User: The target is a HEPN domain-containing protein from Candidatus Thorarchaeota.

Target sequence: MPAPKELERVGGLFNLASDRSRPFLDRCSETKYLAVRDYSRATRLTVELAKQTLKEANSGLTSHDDCKRYLATLRSAVASGQFDTSIIHTLEKLRSKYLEKVLRPAVRAYLQNDDLKPTEIETLYNDALRIEGLLEVVQFLKKIEPVL

Starting binder: DLEKALDIAIDFFKEQIKANAELYKALVEIIKENGDDEELLQFLKRSYENRKDELKEIIEVLKQKKKQYKKKKK

Predicted complex (target, then binder):
Amino acid sequence: MPAPKELERVGGLFNLASDRSRPFLDRCSETKYLAVRDYSRATRLTVELAKQTLKEANSGLTSHDDCKRYLATLRSAVASGQFDTSIIHTLEKLRSKYLEKVLRPAVRAYLQNDDLKPTEIETLYNDALRIEGLLEVVQFLKKIEPVL
Amino acid sequence: DLEKALDIAIDFFKEQIKANAELYKALVEIIKENGDDEELLQFLKRSYENRKDELKEIIEVLKQKKKQYKKKKK
């Protein structure tokens, strides 16, 4: 997480949240903080965060037929750049499916395999949190927009 | 109204702390369902606590911004 002084500057927040080399959840938090000061830039960053989330969700869930409509909905929102309230339900479903179909089996495999390390599970945990992070950004933007 | 926006942001990050705790509990349940690995639980607990502390820092920054804004609004 960046130093408090950097959180005070709109330009600095935008640069931090735009930096793809930084942890995804930090970028999500910075995007939410930025939305208070510069809602327009925060919405543009949200599209970029959604593109990353879609890529990960496709790679983990595209083989599951019951995820197809949710993946298509997210893909459409990314392409249009418009995130209405229906995307919140879609992201909640994708999160649940990711936990069920990706994370739970990976933890089971870790516990059955002496060669895996806890850091590999942390990596999977962080990957699962990308969907959660995007969900929280969209929820925040919808909650704060009416008071701006 | 920036003051309302800051109030909403502060409350949302407080809710995020709670949501982070619920996600951590779900992961702990998954680990315990498939075996009790204390090393993994301790590692993930440290990750969880680090995230919680970072969210608390953000809340404090927002509270200071709110105080500054209220002084200037006079």
């Amino acid at each position: 997480m960046p130093a408090p002084k950097e959180l005070e500057r709109v330009g600095g927040l935008f640069n931090l949240a735009s930096d793809r080399s930084r942890p995804f959840l930090d970028r999500c938090s910075e995007t939410k903080y930025l939305a208070v000061r510069d809602y327009s830039r925060a919405t543009r960053l949200t599209v970029e965060l959604a593109k990353q989330t879609l890529k990960e969700a496709n790679s983990g869930l595209t083989s599951h037929d019951d995820c197809k409509r949710y993946l298509a909905t997210l893909r459409s929102a990314v392409a249009s750049g418009q995130f209405d309230t229906s995307i919140i339900h879609t992201l909640e479903k994708l999160r649940s499916k990711y936990l069920e179909k990706v994370l739970r089996p990976a933890v089971r495999a870790y516990l059955q395999n002496d060669d895996l390390k806890p850091t590999e599970i942390e990596t999977l945990y962080n990957d699962a949190l990308r969907i959660e992070g995007l969900l929280e950004v969209v929820q925040f933007l919808k909650k704060i927009e009416p008071v701006l | 109204d920036l003051e309302k926006a800051l109030d909403i942001a502060i409350d949302f990050f407080k809710e995020q702390i709670k949501a982070n705790a619920e996600l951590y509990k779900a992961l702990v349940e998954i680990i315990k369902e498939n075996g009790d690995d204390e090393e993994l639980l301790q590692f993930l607990k440290r990750s969880y606590e680090n995230r919680k502390d970072e969210l608390k820092e953000i809340i404090e920054v927002l509270k200071q911004k709110k105080k500054q804004y209220k002084k200037k609004k006079k």

None of these binders has been made or tested; all structures and outcomes are predictions.

Is Ala19Gly in the binder favourable or unfavourable for binding?

Reply: Strongly favourable in the prediction, so it becomes the current lead. Ala19, in helix 1, only grazes target Glu136, and glycine makes no lasting contact. The contacts don't explain the gain.

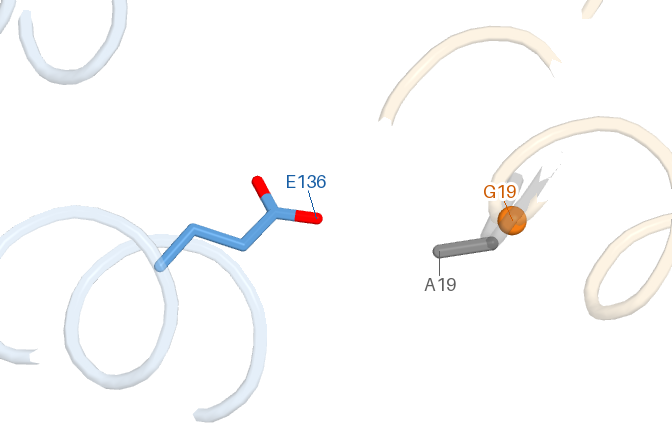
Ala19Gly beside target Glu136, with the old side chain gray, the new orange and target residues blue. Dashes in these pictures mark polar contacts in a single prediction; the text goes by what most predictions agree on, which may be fewer bonds.

User: How does Leu27Ile+Ile31Leu+Glu33Asp+Arg51Phe bind compared with the current lead?

Reply: Much more weakly, as modelled. In the lead's helix 1, Leu27 rests on target Tyr125, Ile31 brushes target Val107 and Leu111, and Glu33 pairs with target Arg104. In helix 2, Arg51 meets target Leu25 and forms a salt bridge with target Glu136, which phenylalanine cannot do. The variant has no reliable placement, and no single substitution can be blamed.

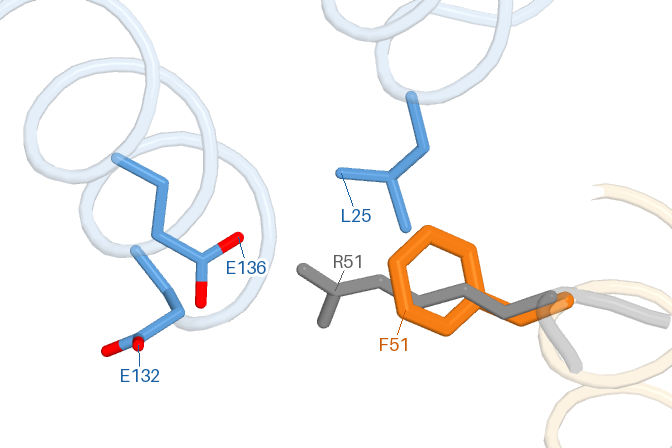
Arg51Phe with target Leu25, Glu132 and Glu136.

User: Does Val61Arg weaken binding?

Reply: Yes, predicted binding falls sharply. Val61, in helix 2, nestles against target Leu7 and Tyr33, whereas arginine finds no stable partner. The distant binder Asp37 also loses target Tyr110. A long, charged side chain probably suits this hydrophobic patch poorly.

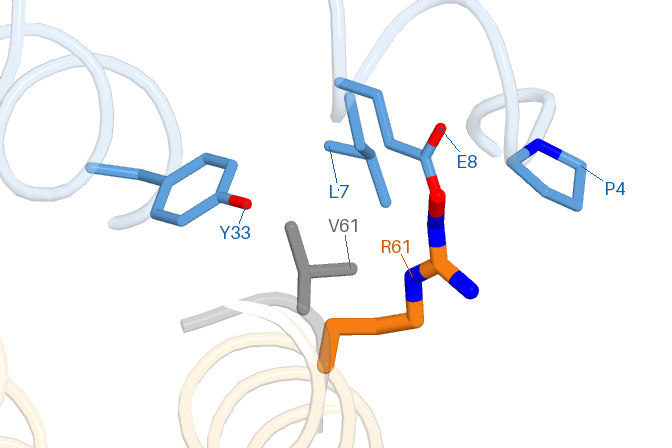
Val61Arg with target Pro4, Leu7, Glu8 and Tyr33.

User: Tell me plainly whether Asp1Tyr helps or harms binding.

Reply: It harms predicted binding severely. Asp1, at the binder's tip, scarcely reaches target Val147, yet the tyrosine variant cannot be placed with confidence. That faint contact doesn't account for the loss.

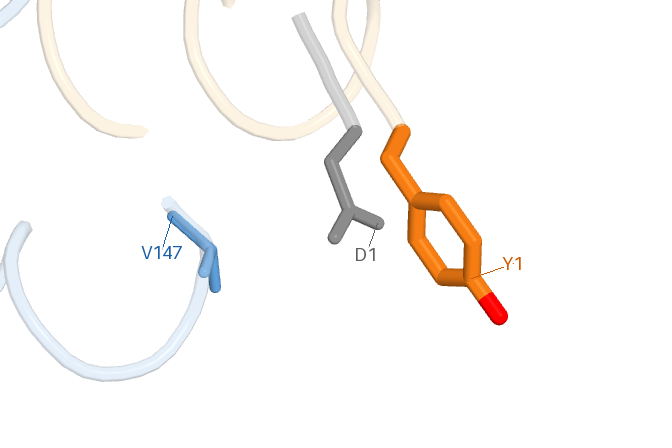
Asp1Tyr overlaid on the earlier design's pose, with target Val147.

User: Is Phe12Leu+Leu23Ala+Arg51Lys+Glu54Met favourable or unfavourable?

Reply: Very unfavourable, as computed. In the lead's helix 1, Phe12 lies among target Lys32, Glu136, Gln139 and Phe140, and Leu23 skims target Leu129. In helix 2, Arg51 engages target Leu25 and Glu136, and Glu54 adjoins target Asp26. Losing the broad aromatic ring could matter, but the substitutions come together and the new pose is uncertain.

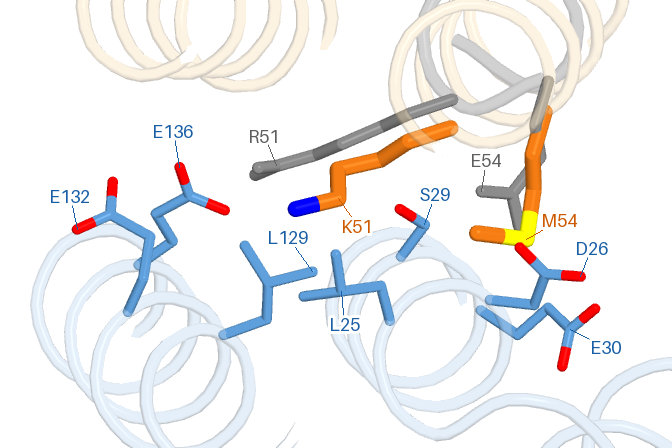
Arg51Lys+Glu54Met overlaid on the earlier pose, with target Leu25, Asp26, Ser29 and Glu136.

User: Describe how Asp37Glu binds compared with the current lead.

Reply: It is predicted to bind more weakly. In the loop between the binder's helices, either acid hydrogen-bonds to target Tyr110 and leans on that residue and target Leu111. The unchanged contacts offer no explanation, though the longer side chain may fit less comfortably.

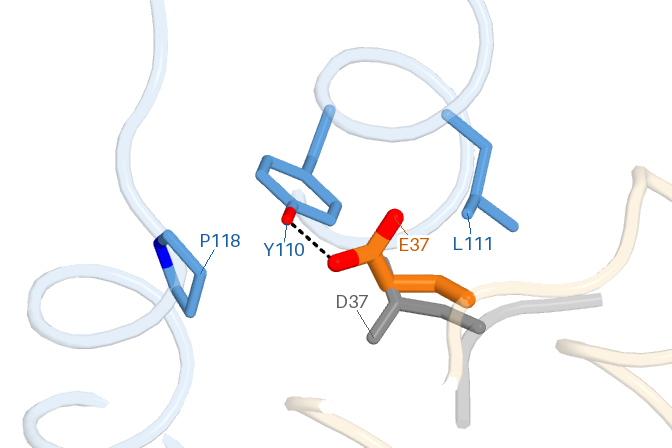
Asp37Glu with target Tyr110, Leu111 and Pro118.

User: Does Gln16Met weaken binding?

Reply: Yes, greatly, in the prediction. Gln16, midway along helix 1, hydrogen-bonds to target Lys32 and Glu136. Methionine still touches that glutamate but loses the bonds, the binder shifts, and its Val61 leaves target Leu7. An amide both accepts and donates hydrogen bonds, which probably suits these oppositely charged partners.

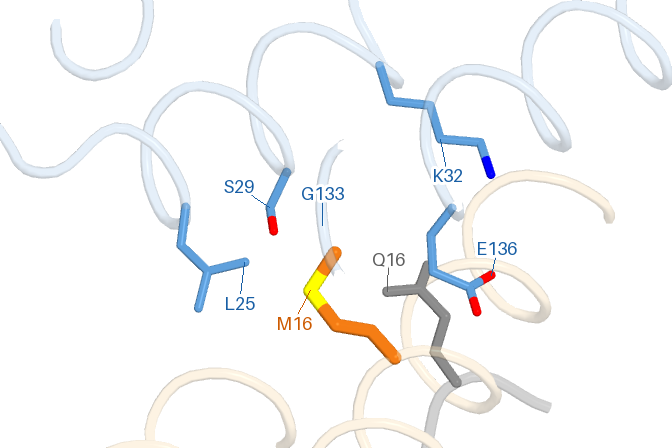
Gln16Met with target Leu25, Ser29, Lys32 and Glu136.

User: Does Ser47Val help or harm?

Reply: It harms modelled binding. Ser47, in helix 2, lightly touches target Tyr125 and Leu129, while valine presses against the tyrosine. Closer contact brings no benefit, perhaps because a branched side chain fits awkwardly here.

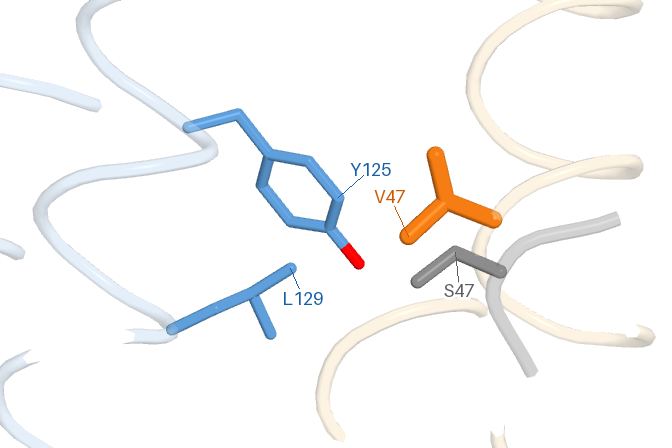
Ser47Val with target Tyr125 and Leu129.

User: State whether Leu2Lys+Ile8Val+Leu44Phe+Glu57Tyr is favourable or unfavourable.

Reply: Highly favourable for predicted binding, and all four join Gly19 in the current lead. In helix 2, Glu57 hardly reaches target Pro2 and Pro4, whereas tyrosine covers target Met1, Pro2 and Leu7 and hydrogen-bonds to the Pro2 backbone. Binder Phe44 keeps leucine's contact with target Tyr125.

In helix 1, Val8 retains target Lys143, Ile144 and Val147, Lys2 gives up a faint touch on target Val36, and Phe12 gains target Lys143. The tyrosine's ring and hydroxyl are plausible contributors, but their effect isn't isolated.

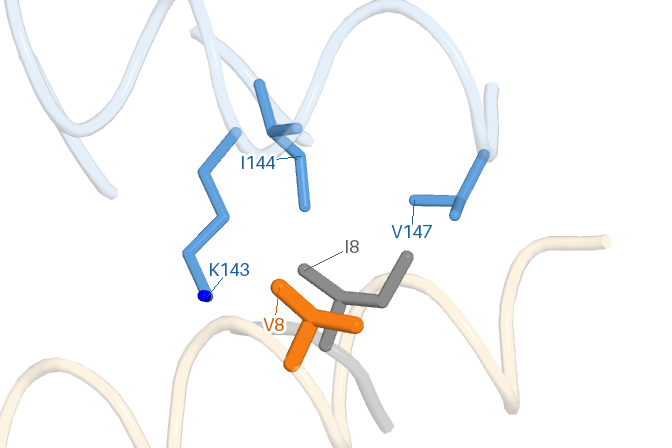
Ile8Val with target Lys143, Ile144 and Val147.

User: How does Gln16Glu+Ile30Trp+Asp37Met+Ser47Tyr compare with this lead?

Reply: It is expected to bind far more weakly. Binder Glu16 forms a salt bridge with target Lys32 but faces target Glu136, plausibly turning a hydrogen bond into repulsion. Trp30, in helix 1, keeps target Val107 but loses target Arg104. Binder Met37 drops the hydrogen bond to target Tyr110, and binder Tyr47 trades target Tyr125 for Leu129 and a hydrogen bond to Asn126. Any of these could contribute.

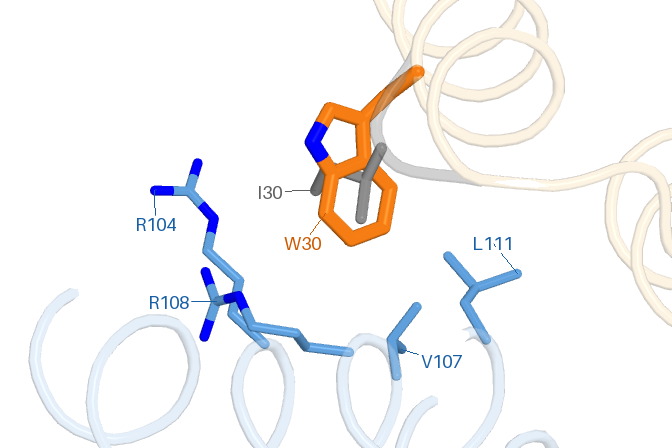
Ile30Trp with target Arg104, Val107, Arg108 and Leu111.

User: Does Ala9Ser weaken binding?

Reply: Yes, the computed loss is large. Both residues sit in helix 1 against target Phe140, but with serine, binder Phe12 loses target Lys32 and Lys143, and binder Phe13 loses target Ser29. A hydroxyl in this nonpolar spot may unsettle its neighbours.

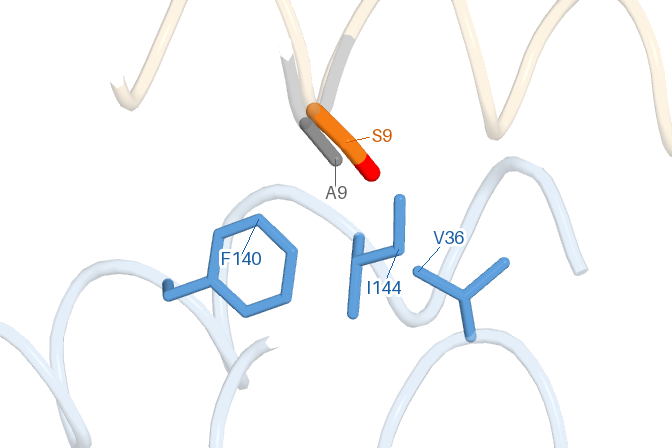
Ala9Ser with target Val36, Phe140 and Ile144.

User: Tell me whether Gln16Val+Leu23Met+Arg51Ile+Leu62Asn helps or harms.

Reply: It badly harms predicted binding, and no dependable pose emerges. Valine and isoleucine cannot reproduce the polar bonds from binder Gln16 and Arg51 to target Ser29, Lys32, Glu136 and the Leu25 backbone. In the lead, Leu62 of helix 2 also rests on target Tyr33, and Leu23 grazes target Tyr125. The individual costs can't be separated.

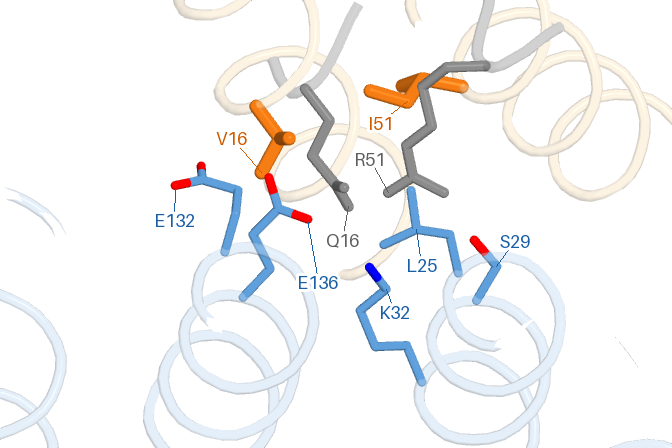
Gln16Val+Arg51Ile overlaid on the earlier pose, with target Leu25, Ser29, Lys32 and Glu136.

User: Is Gln16Asp+Asp37Ser+Glu39Ser+Tyr57Glu favourable or unfavourable?

Reply: Strongly unfavourable, as modelled. Binder Asp16 pairs with target Lys32 but puts negative charge beside target Glu136. Binder Glu57 loses tyrosine's hold on target Met1, Pro2 and Leu7, and binder Ser37 loses the bond to target Tyr110. Ser39, in helix 2, removes a like charge near target Glu122, but any benefit is outweighed.

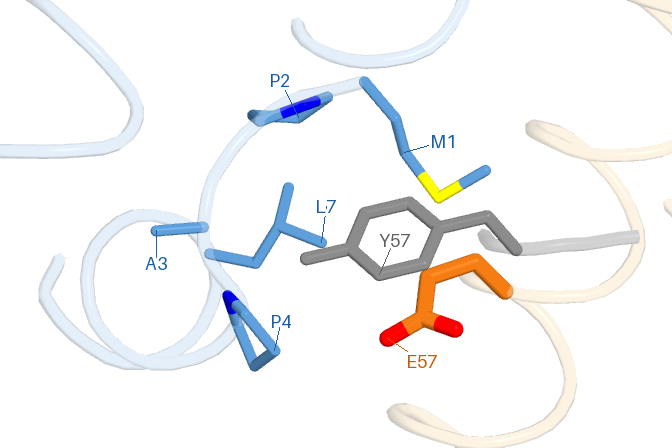
Tyr57Glu with target Met1, Pro2, Pro4 and Leu7.

User: How does Lys65Arg bind relative to the current lead?

Reply: About equally well in the prediction, so the lead keeps lysine. Late in helix 2, Lys65 forms a salt bridge with target Glu8. Arginine exchanges this for contact with target Arg37, a like charge close to both side chains. The bridge appears dispensable.

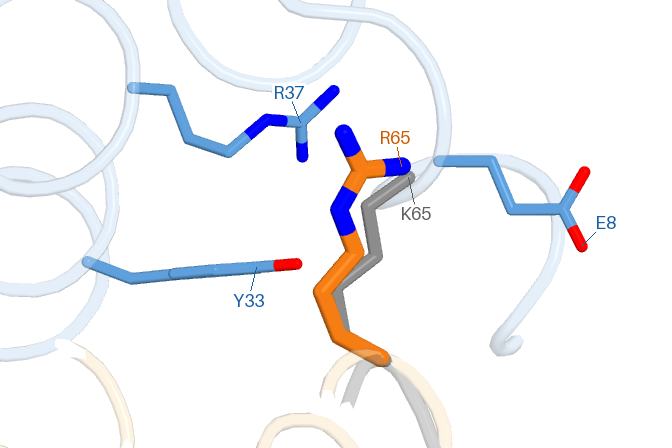
Lys65Arg with target Glu8, Tyr33 and Arg37.

User: Does Asp37Gly weaken binding?

Reply: No, predicted binding looks essentially unaffected, and the lead keeps aspartate. Glycine loses target Tyr110 and only brushes target Leu111, while binder Lys65 parts from target Glu8. The loop's hydrogen bond seems unnecessary, or glycine's flexibility compensates.

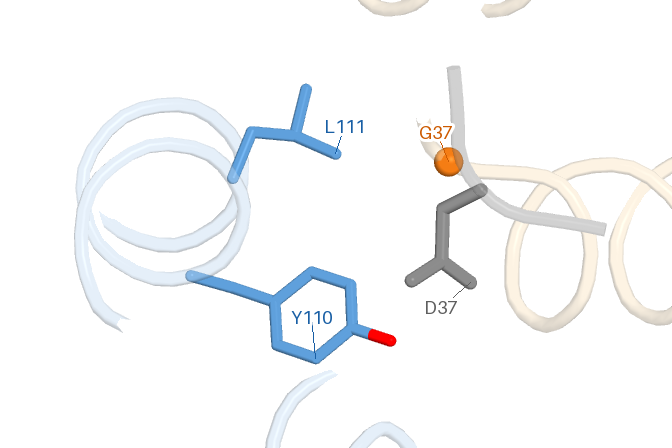
Asp37Gly with target Tyr110 and Leu111.

User: Does Glu54Phe help or harm?

Reply: It harms computed binding greatly. Binder Glu54 hydrogen-bonds to target Ser29 despite the like charge of target Asp26 nearby. Phenylalanine touches target Pro2, Asp26, Ser29 and Glu30 but loses that bond. Covering polar groups with a nonpolar ring is probably costly.

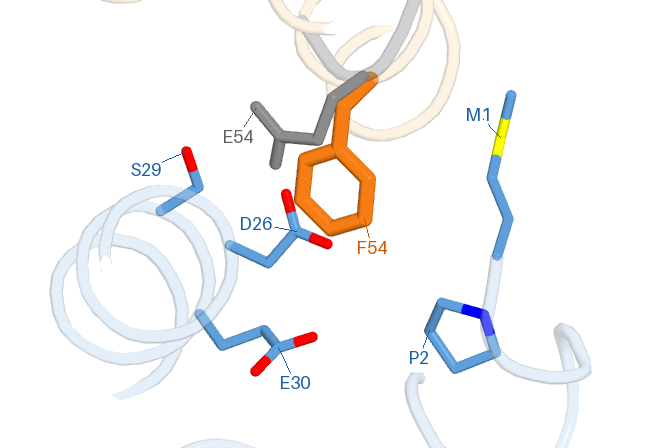
Glu54Phe with target Pro2, Asp26, Ser29 and Glu30.

User: Is Ala5Leu+Phe13Tyr+Leu23Met+Phe43Leu favourable or unfavourable?

Reply: Unfavourable, by prediction. In helix 1, Leu5 reaches beyond target Ile144 to Val36, Val147 and Leu148. Binder Tyr13 swaps target Ser29 for Phe140, and binder Met23 meets target Leu99 instead of grazing Tyr125. In helix 2, Leu43 keeps target Glu122 but loses Tyr125. Binder Phe12, Arg51 and Glu54 also shed contacts, so the new packing may come at the centre's expense, with no single cause identifiable.

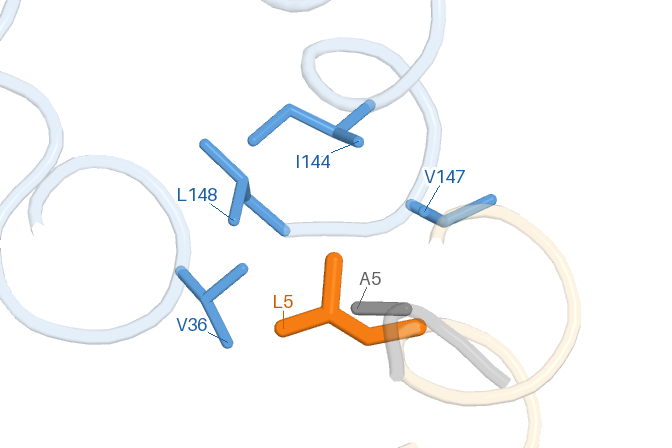
Ala5Leu with target Val36, Ile144, Val147 and Leu148.

User: Describe how Leu40Glu binds compared with the current lead.

Reply: Far more weakly, as modelled. Leu40, early in helix 2, lies against target Tyr110 and Ile121. Glutamate hydrogen-bonds to that tyrosine but loses the isoleucine, and contacts rearrange as far away as binder Tyr57. The new bond probably cannot repay placing a charge in a hydrophobic site.

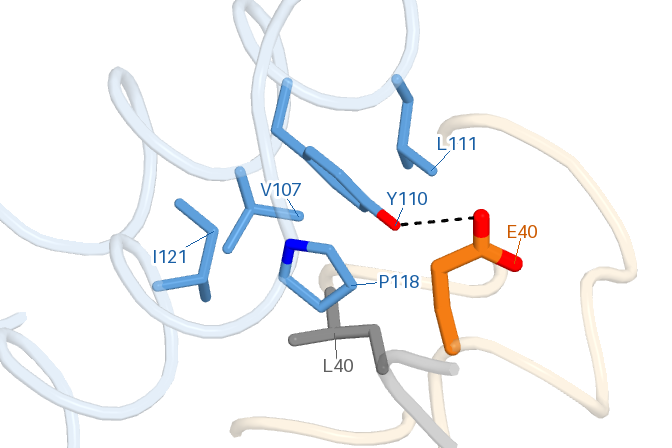
Leu40Glu with target Tyr110, Pro118 and Ile121.

User: Does Lys4Glu+Glu54Asp+Tyr57Arg+Val61Pro weaken binding?

Reply: Yes, the predicted drop is steep. Glu4, in helix 1, still touches target Val147, while binder Asp54 gains target Met1 but loses the bond to target Ser29. Binder Arg57 and Pro61 only skim the target's Met1, Leu7 and Tyr33 patch, where their predecessors sit closely. Proline may also distort helix 2, though its share is unknown.

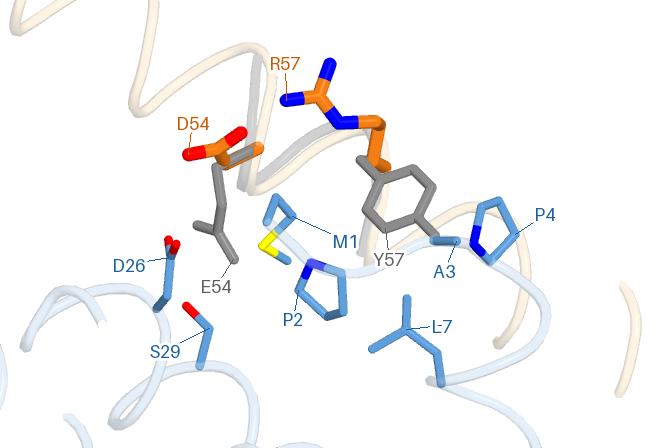
Glu54Asp+Tyr57Arg with target Met1, Pro2, Leu7, Asp26 and Ser29.

User: Which design is best overall?

Reply: The one carrying Leu2Lys+Ile8Val+Ala19Gly+Leu44Phe+Glu57Tyr. It is predicted to bind far better than the starting binder, with a confidently modelled interface.

Its sequence: DKEKALDVAIDFFKEQIKGNAELYKALVEIIKENGDDEELLQFFKRSYENRKDELKYIIEVLKQKKKQYKKKKK

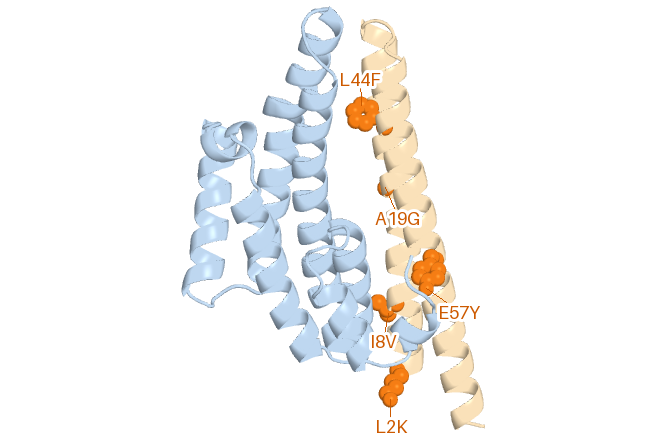
The whole final complex, with the target pale blue, the binder pale orange and side chains that differ from the start as orange spheres.

User: What does this target want from a binder?

Reply: The predictions favour a polar centre flanked by hydrophobic packing. Single substitutions support an amide at binder position 16 for target Lys32 and Glu136, glutamate over phenylalanine at 54 near target Ser29, and small residues at binder Ala9, Gly19 and Ser47. They also favour aliphatic side chains at binder 40, against target Tyr110 and Ile121, and at 61, against target Leu7 and Tyr33.

Support for the binder's aromatic Phe12, Phe44 and Tyr57 and its salt-bridging Arg51 is less direct, coming from combined substitutions. The binder tolerates glycine at 37 and arginine at 65.

The predictions argue against charge at binder 40 or 61, a hydroxyl at 9, glutamate at 37, tyrosine at 1 and probably an acid at 16. Extra contact alone does not ensure better predicted binding, especially where it costs a hydrogen bond in the polar centre.